The target was a PIN domain-containing protein from a Poribacteria bacterium, and the sequence used may be just one domain of it.

Target sequence: MYLDTCCLNRLFDDQTQVRIRQETEAVKIILARFFTTQWKWVISTVLVNEVRKTPNKTLRAEMEILLDLADQNITVGAIETARAAHLESLGFKWLDALHIACAESGEADILLTTDDRMLRRAKRSYLQLRVRVENPYVWFQEVSEHEHTSFVRG

Starting minibinder, 88 residues: MIKKILKKYKKVAKKLKKILKKAKKNKKSSYQLIFFILYVLEFMYDEFKEEAEKEDDEEDKKEFEKLIYILKKLIDELDKEIDDIKKK

Co-folded model of the target and the binder:
Amino acid sequence: MYLDTCCLNRLFDDQTQVRIRQETEAVKIILARFFTTQWKWVISTVLVNEVRKTPNKTLRAEMEILLDLADQNITVGAIETARAAHLESLGFKWLDALHIACAESGEADILLTTDDRMLRRAKRSYLQLRVRVENPYVWFQEVSEHEHTSFVRG
Amino acid sequence: MIKKILKKYKKVAKKLKKILKKAKKNKKSSYQLIFFILYVLEFMYDEFKEEAEKEDDEEDKKEFEKLIYILKKLIDELDKEIDDIKKK
């Protein structure tokens, strides 16, 4: 599972909006489950570099510390750059395309983002992607409903 | 089966302890990361207590209890750090 920068930033965002609170609660639970389940947290050098460019020194330091908890860090190389160029031709922004390419190279089943433009683009290009792109609140609601309606041997 | 879960939790608890050390040394660390780490530790503590109660093997129960003790110590240490920060 791969979370982009805006998804992770929810932990530090202003909580006055209902949507942001809902997304933040989903992200907190998802991140905690990396430590209590077999879920694998994938990050990349794209994500690390975006965090390093954060102007707020406190937020930058805290995000860098948070990223130390990840299970795998995908290094951007020629494969990821070529893949991102193709995704850019489908209308993805360059950095979003790099995130998708790295998530695919890390064999992530899902990429989580709060960016509505990226979500709309991913839905239009669904058959072209090797990773599902979803909002963390929507994803968590789906997982919670599956746990209630699916047979679980216990 | 449960030994894989216990090994993961012990590794995670050690990693969180290292992260807390880094956060304490950061002159401009905010409360949000520390609160998030506390949330994770409390979440693991609650999940881990539930799994220990389900465990029938007495040796595995003892291993759960050891990790529960480590998690509780980290939670108490972090609560002290939050209190010290508020006094500042």
């Amino acid at each position: 599972m791969y979370l982009d920068t805006c998804c992770l930033n929810r932990l530090f965002d202003d909580q006055t909006q209902v949507r942001i609170r809902q997304e933040t609660e989903a992200v907190k639970i998802i991140l905690a489950r990396f430590f209590t389940t077999q879920w694998k947290w994938v990050i990349s050098t794209v994500l690390v570099n975006e965090v390093r460019k954060t102007p707020n020194k406190t937020l930058r330091a805290e995000m860098e510390i948070l990223l130390d908890l990840a299970d795998q860090n995908i290094t951007v190389g020629a494969i990821e750059t070529a893949r991102a160029a193709h995704l850019e031709s489908l209308g993805f922004k360059w950095l979003d395309a790099l995130h998708i390419a790295c998530a695919e190279s890390g064999e992530a089943d899902i990429l989580l983002t709060t960016d509505d433009r990226m979500l709309r683009r991913a839905k239009r290009s669904y058959l072209q992607l090797r990773v599902r792109v979803e909002n963390p609140y929507v994803w968590f609601q789906e997982v919670s409903e599956h746990e209630h309606t699916s047979f679980v041997r216990g | 089966m449960i030994k894989k879960i216990l090994k993961k939790y012990k590794k995670v608890a050690k990693k969180l302890k290292k992260i807390l050390k880094k956060a304490k040394k950061n002159k401009k660390s905010s409360y949000q990361l520390i609160f998030f780490i506390l949330y994770v530790l409390e979440f693991m503590y609650d999940e881990f207590k539930e799994e220990a109660e389900k465990e029938d093997d007495e040796e595995d129960k003892k291993e759960f209890e050891k990790l529960i003790y480590i998690l509780k110590k980290l939670i108490d240490e972090l609560d002290k750090e939050i209190d010290d920060i508020k006094k500042k």

The site was mostly helical. It included target F12, a stretch from K28 to T37 and another from T58 to L69, where hydrophobic side chains such as F35, I65 and L66 mixed with the acidic E62 and D68. The binder met this surface with its first two helices and the loop between them.

Every structure and effect described here came from computational prediction, and none was measured. Each candidate was made from, and compared with, the best design up to that point, called the template.

## Candidate 1: Y39->F

Binder Y39, in helix 2, lay against target K28 and A32. Removing its hydroxyl with Y39->F gave a better predicted binder, which became the template. The phenylalanine kept target K28 and met I29 in place of A32. A wholly nonpolar ring probably suited the isoleucine and the hydrocarbon stem of the lysine.

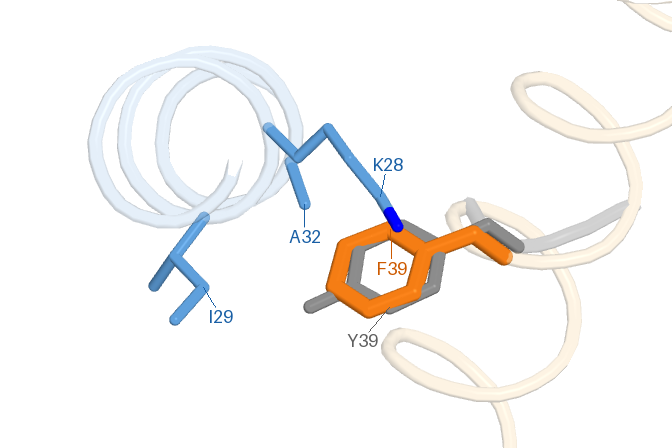
Y39->F beside target K28, I29 and A32, with the old side chain in gray, the new one in orange and target residues in blue. In every panel, a dashed line is a polar contact in that particular model; the description keeps to bonds found in a majority of the models.

## Candidate 2: I19->A and M44->V

Two side chains were shortened together. I19->A changed a helix 1 residue touching target I65 and L69, and M44->V a helix 2 residue touching target F35 and T36. Predicted affinity was higher, and both mutations were kept.

A19 retained only target L69, and V44 only T36. Elsewhere, binder K15 gained a salt bridge to target D71, binder K8 reached target T36, and the binder's L33 backbone hydrogen-bonded to target E62. Less bulk may have let the helices settle differently, though neither mutation could be credited alone.

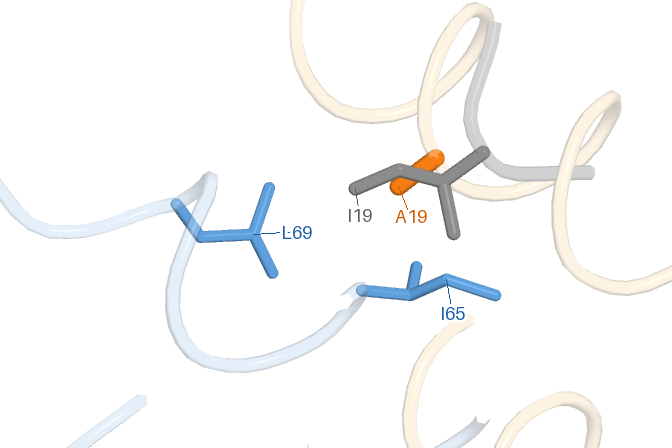
I19->A with target I65 and L69.

## Candidate 3: F39->W

F39->W enlarged the binder ring that rested on target K28 and I29. This candidate was a poorer predicted binder, so F39 stayed. Tryptophan kept both contacts and added target A32, leaving no lost contact to explain the result. Its larger ring may have fitted less comfortably.

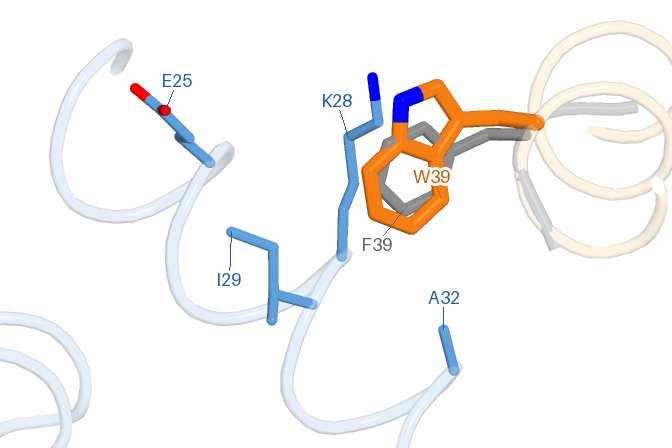
F39->W among target E25, K28, I29 and A32.

## Candidate 4: S29->Q

In the binder's loop, S29 sat against target T58, and S29->Q lengthened this polar side chain. Predicted affinity was essentially unchanged, and the template kept serine. Glutamine only grazed T58, while binder K8 picked up a contact with target F35, with no evident net benefit.

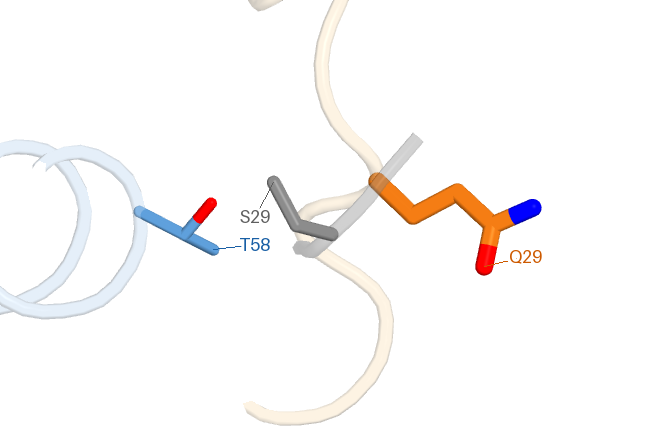
S29->Q next to target T58.

## Candidate 5: Q32->T

Q32->T put a shorter, branched residue early in binder helix 2, where glutamine touched target F12. The candidate was about as good a predicted binder as the template and was not adopted. Threonine also reached F12, suggesting that this contact did not require glutamine's length.

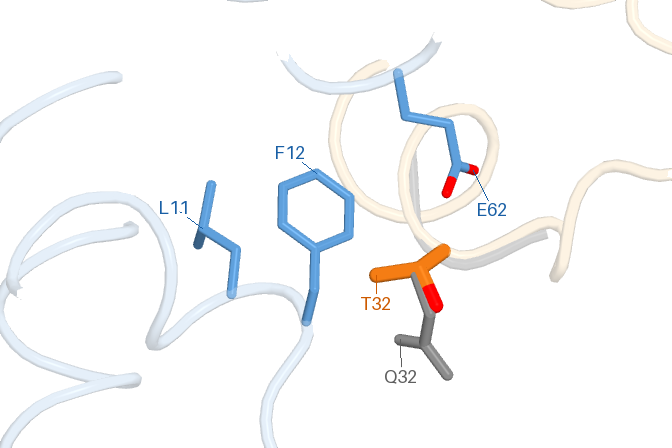
Q32->T with target L11, F12 and E62.

## Candidate 6: F36->I and F43->D

F36->I and F43->D replaced two rings on binder helix 2. The first had nestled among target L11, K28, L31 and L66, and the second had covered target I29, A32, R33 and T36. Predicted affinity was far lower, and both mutations were dropped.

No reliable placement of the binder emerged, so its new contacts were unknown. Losing aromatic packing and putting a charge against a largely nonpolar patch were both plausible causes, but their effects could not be separated.

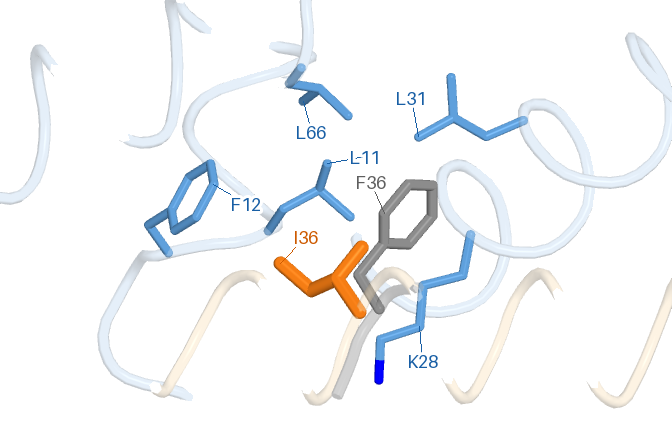
F36->I with target L11, F12, K28, L31 and L66.

## Candidate 7: F36->Y

F36->Y added a hydroxyl to the binder ring surrounded by target L11, K28, L31 and L66. The result was a much poorer predicted binder, and F36 remained. Again the complex could not be modelled with confidence. The leucine-lined pocket probably offered the hydroxyl neither room nor a hydrogen-bond partner to repay its removal from water.

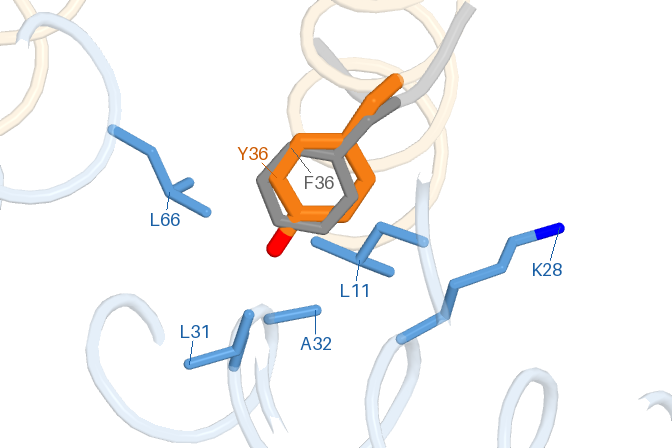
F36->Y with target L11, K28, L31, A32 and L66.

## Candidate 8: K22->R and S30->N

Binder K22, in helix 1, leaned on target I65 and formed a salt bridge with D68, while binder S30, at the start of helix 2, brushed target E62. Together, K22->R and S30->N raised predicted affinity, and both entered the template.

Arginine preserved both of lysine's interactions, and asparagine lightly touched target T58 and E62. The broad guanidinium group may have paired better with D68, but the contacts changed little and the gain could have come from either mutation.

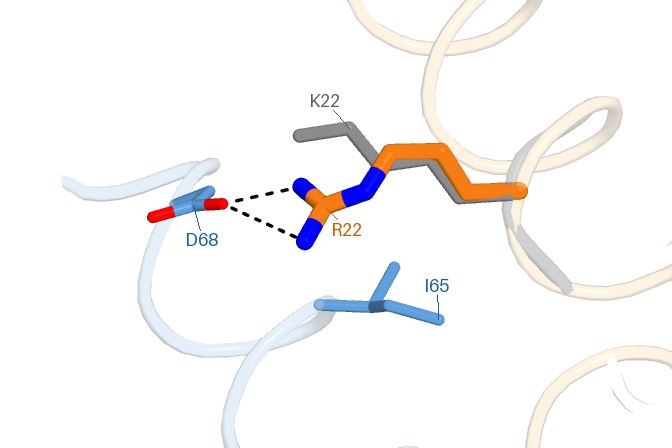
K22->R beside target I65 and D68.

## Candidate 9: A23->F

A23->F introduced a large ring in binder helix 1, where alanine had only marginal contact with target I65. Predicted affinity fell sharply, and alanine was retained. The ring engaged I65 no more than alanine had. Binder L16 switched from target F35 to L69, and binder A19 lost L69, suggesting that the bulk disturbed the seating of the helix without adding useful packing.

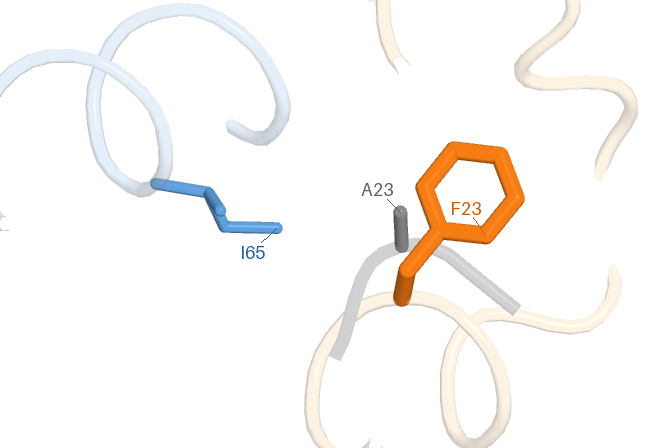
A23->F near target I65.

## Candidate 10: R22->N

Binder R22 lay along target I65 and paired with D68. Making it short and neutral with R22->N produced a poorer predicted binder, which was set aside. Asparagine still touched I65, but the salt bridge was gone, which pointed to the value of a long, positive side chain here.

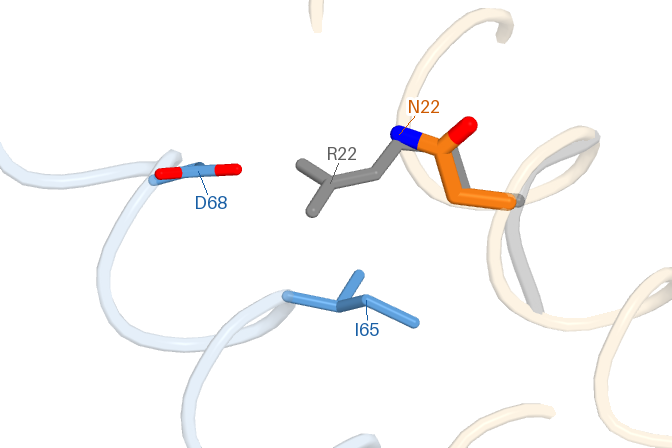
R22->N with target I65 and D68.

## Candidate 11: N30->E

N30->E placed an acid where the binder's asparagine had skimmed target T58 and E62. Predicted affinity was lower, so N30 stayed. The new residue hydrogen-bonded to E62 through its backbone, but bringing two negative side chains near each other may have cost more than that bond supplied.

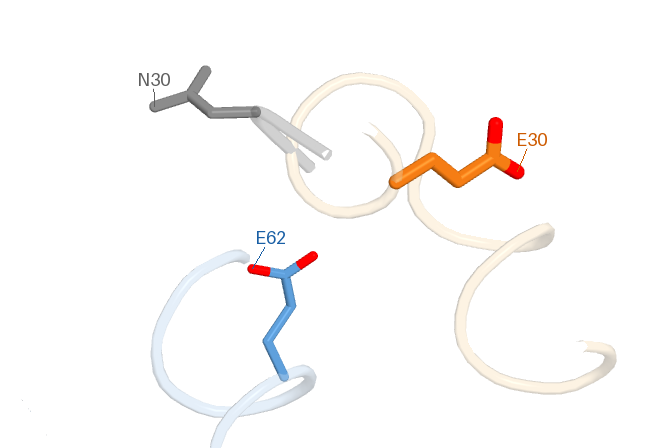
N30->E near target E62, with the old binder overlaid on the new pose.

## Candidate 12: S29->Q

S29->Q returned on a template that now carried R22 and N30, and in which binder S29 hydrogen-bonded to target E62. This time it made a better predicted binder and was carried forward. Glutamine settled against target T58, and binder K8 gained a hydrogen bond to the backbone of target T36. The intervening mutations may have positioned the loop so that the longer side chain became useful.

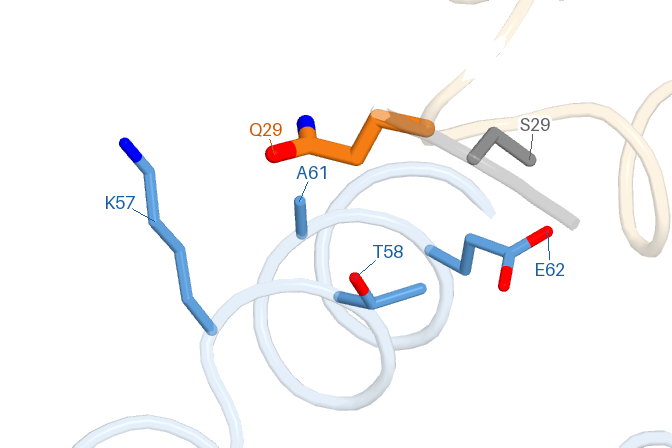
S29->Q with target K57, T58, A61 and E62.

## Candidate 13: V12->G

V12->G removed a side chain from binder helix 1 that had rested on target F35. Predicted affinity rose, and G12 joined the template.

Glycine hardly reached F35, but the surrounding contacts rearranged. The backbone of binder K4 hydrogen-bonded to target Q38, and binder I5 met target T36. Binder K8 left T36 to bond with the backbone of target F34, while binder K15 lost its bond to the backbone of target L69. Glycine usually destabilizes helices, so the benefit may have come from letting the start of this helix sit closer to the target.

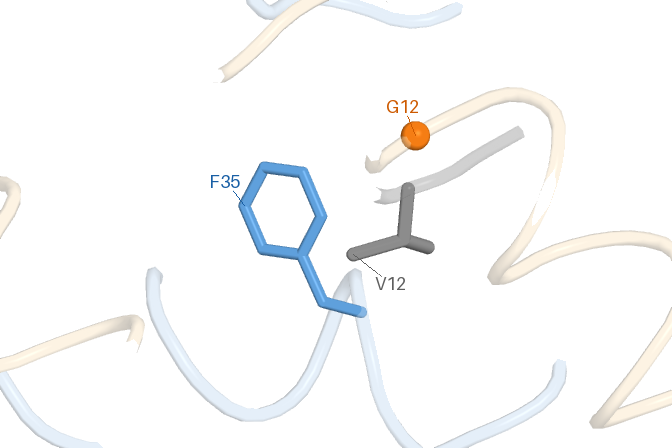
V12->G beside target F35.

## Candidate 14: F36->V

F36->V put a small, branched residue in place of the binder ring held by target L11, K28, L31 and L66. The candidate was a poorer predicted binder and was discarded. Valine reached only L11, probably leaving much of the pocket empty. Helix 1 contacts also shifted, and the losses included the salt bridge from binder K8 to target D71.

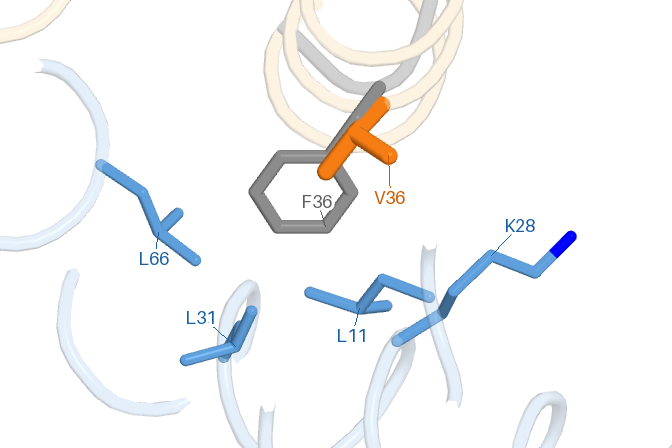
F36->V among target L11, K28, L31 and L66.

## Candidate 15: F39->L

F39->L exchanged the binder ring on target K28 and I29 for an aliphatic side chain. Predicted affinity dropped, and the template kept F39. Leucine made only glancing contact with K28, and binder F43 also lost target I29. Taken with the tyrosine and tryptophan results, this suggested a preference for a flat, nonpolar ring of moderate size.

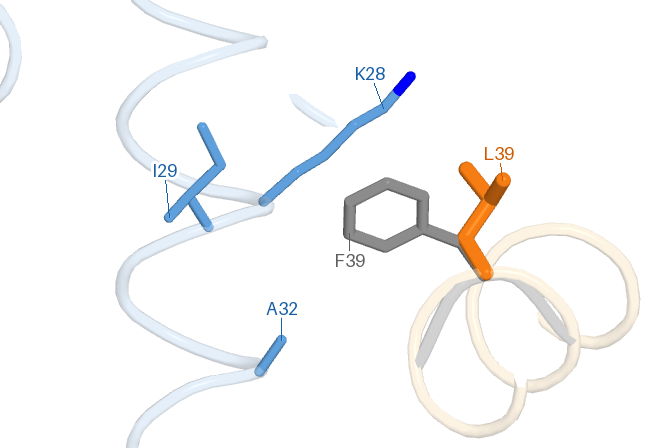
F39->L with target K28, I29 and A32.

## Candidate 16: F48->I

Farther along binder helix 2, F48 touched target T36. F48->I left predicted affinity about where it was, and the template did not change. Isoleucine made no consistent contact with the target, while helix 1 traded some contacts for others. The ring's contact with T36 therefore appeared dispensable.

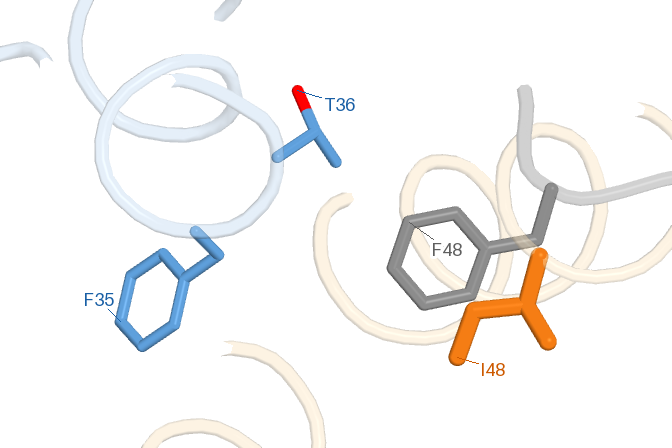
F48->I near target F35 and T36.

## Candidate 17: Q29->Y

Q29->Y brought an aromatic residue into the binder's loop, where glutamine now lay against target T58 and A61. This was a poorer predicted binder, so Q29 was kept. Tyrosine only brushed target T58 and E62, and binder K8 lost its salt bridge to target D71 amid other helix 1 changes. The rigid ring probably followed this surface less well than flexible glutamine.

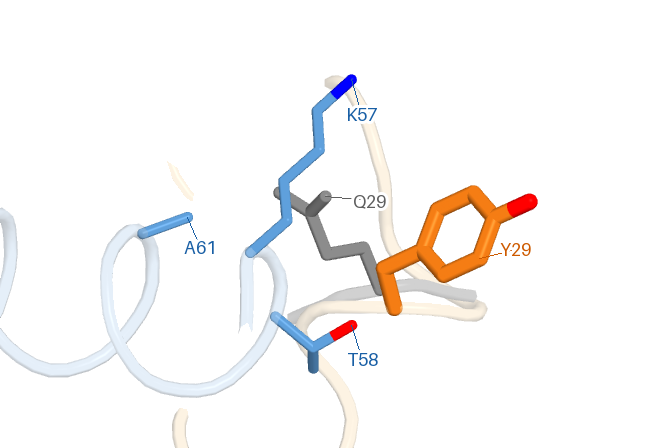
Q29->Y with target K57, T58 and A61.

## Candidate 18: M1->S

M1->S changed the binder's first residue, which had faint contact with G154 at the end of the target chain. Predicted affinity was higher, and the mutation was kept. Serine itself only grazed target Q38. Binder K4 exchanged its backbone hydrogen bond to Q38 for packing against it, binder K8 also met Q38, and binder I5 reached target T37. A small, polar terminus may have helped these neighbors settle onto the target loop.

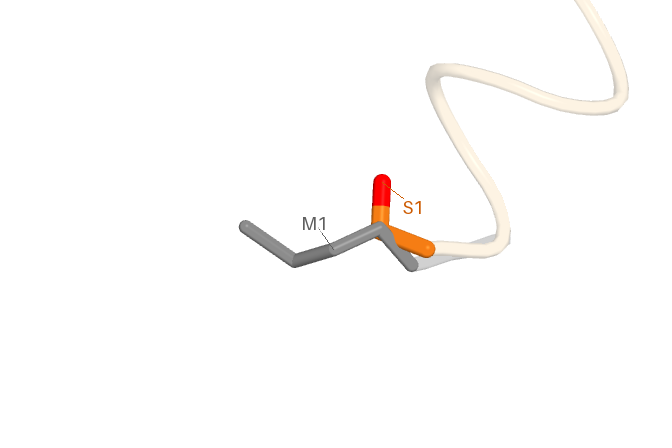
M1->S, with no target residue near enough to be drawn.

## The resulting design

Candidate 18 was the best design overall and a far better predicted binder than the start, with a confidently modelled interface. It carried M1->S, V12->G, I19->A, K22->R, S29->Q, S30->N, Y39->F and M44->V.

Final sequence: SIKKILKKYKKGAKKLKKALKRAKKNKKQNYQLIFFILFVLEFVYDEFKEEAEKEDDEEDKKEFEKLIYILKKLIDELDKEIDDIKKK

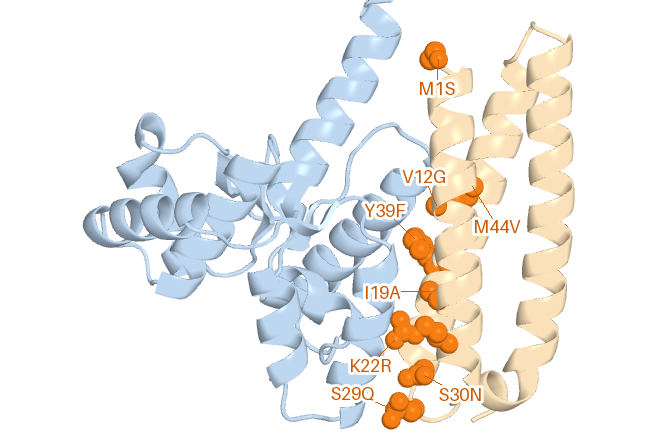
The final complex, with the target in pale blue, the binder in pale orange and side chains that differ from the start as orange spheres.

## What the predictions favored

The predictions favored a nonpolar core on binder helix 2. Phenylalanine at position 36 suited the pocket of target L11, K28, L31 and L66, where valine lowered predicted affinity and tyrosine lowered it greatly. At binder position 39, phenylalanine outperformed tyrosine, tryptophan and leucine. Binder L33, V40 and F43 extended this face, although none was tested alone.

Around that core, the favored residues were long and positive at binder position 22, opposite target D68, and neutral and polar at position 30, near target E62. Glutamine at binder position 29 helped only once R22 and N30 were present. Positions 32 and 48 each tolerated the one substitution tried.

Along helix 1, the better predicted binders had small residues at positions 1, 12 and 19, though A19 was tested only alongside V44. Binder K4, I5 and K8 engaged the target around T36 to W39, K8 paired with target D71, and binder L16 spanned target F35 and L69. The changes to avoid, by these predictions, were a bulky ring at binder position 23 or 29, an acid at 30, loss of the positive charge at 22, and replacement of phenylalanine at 36 or 39.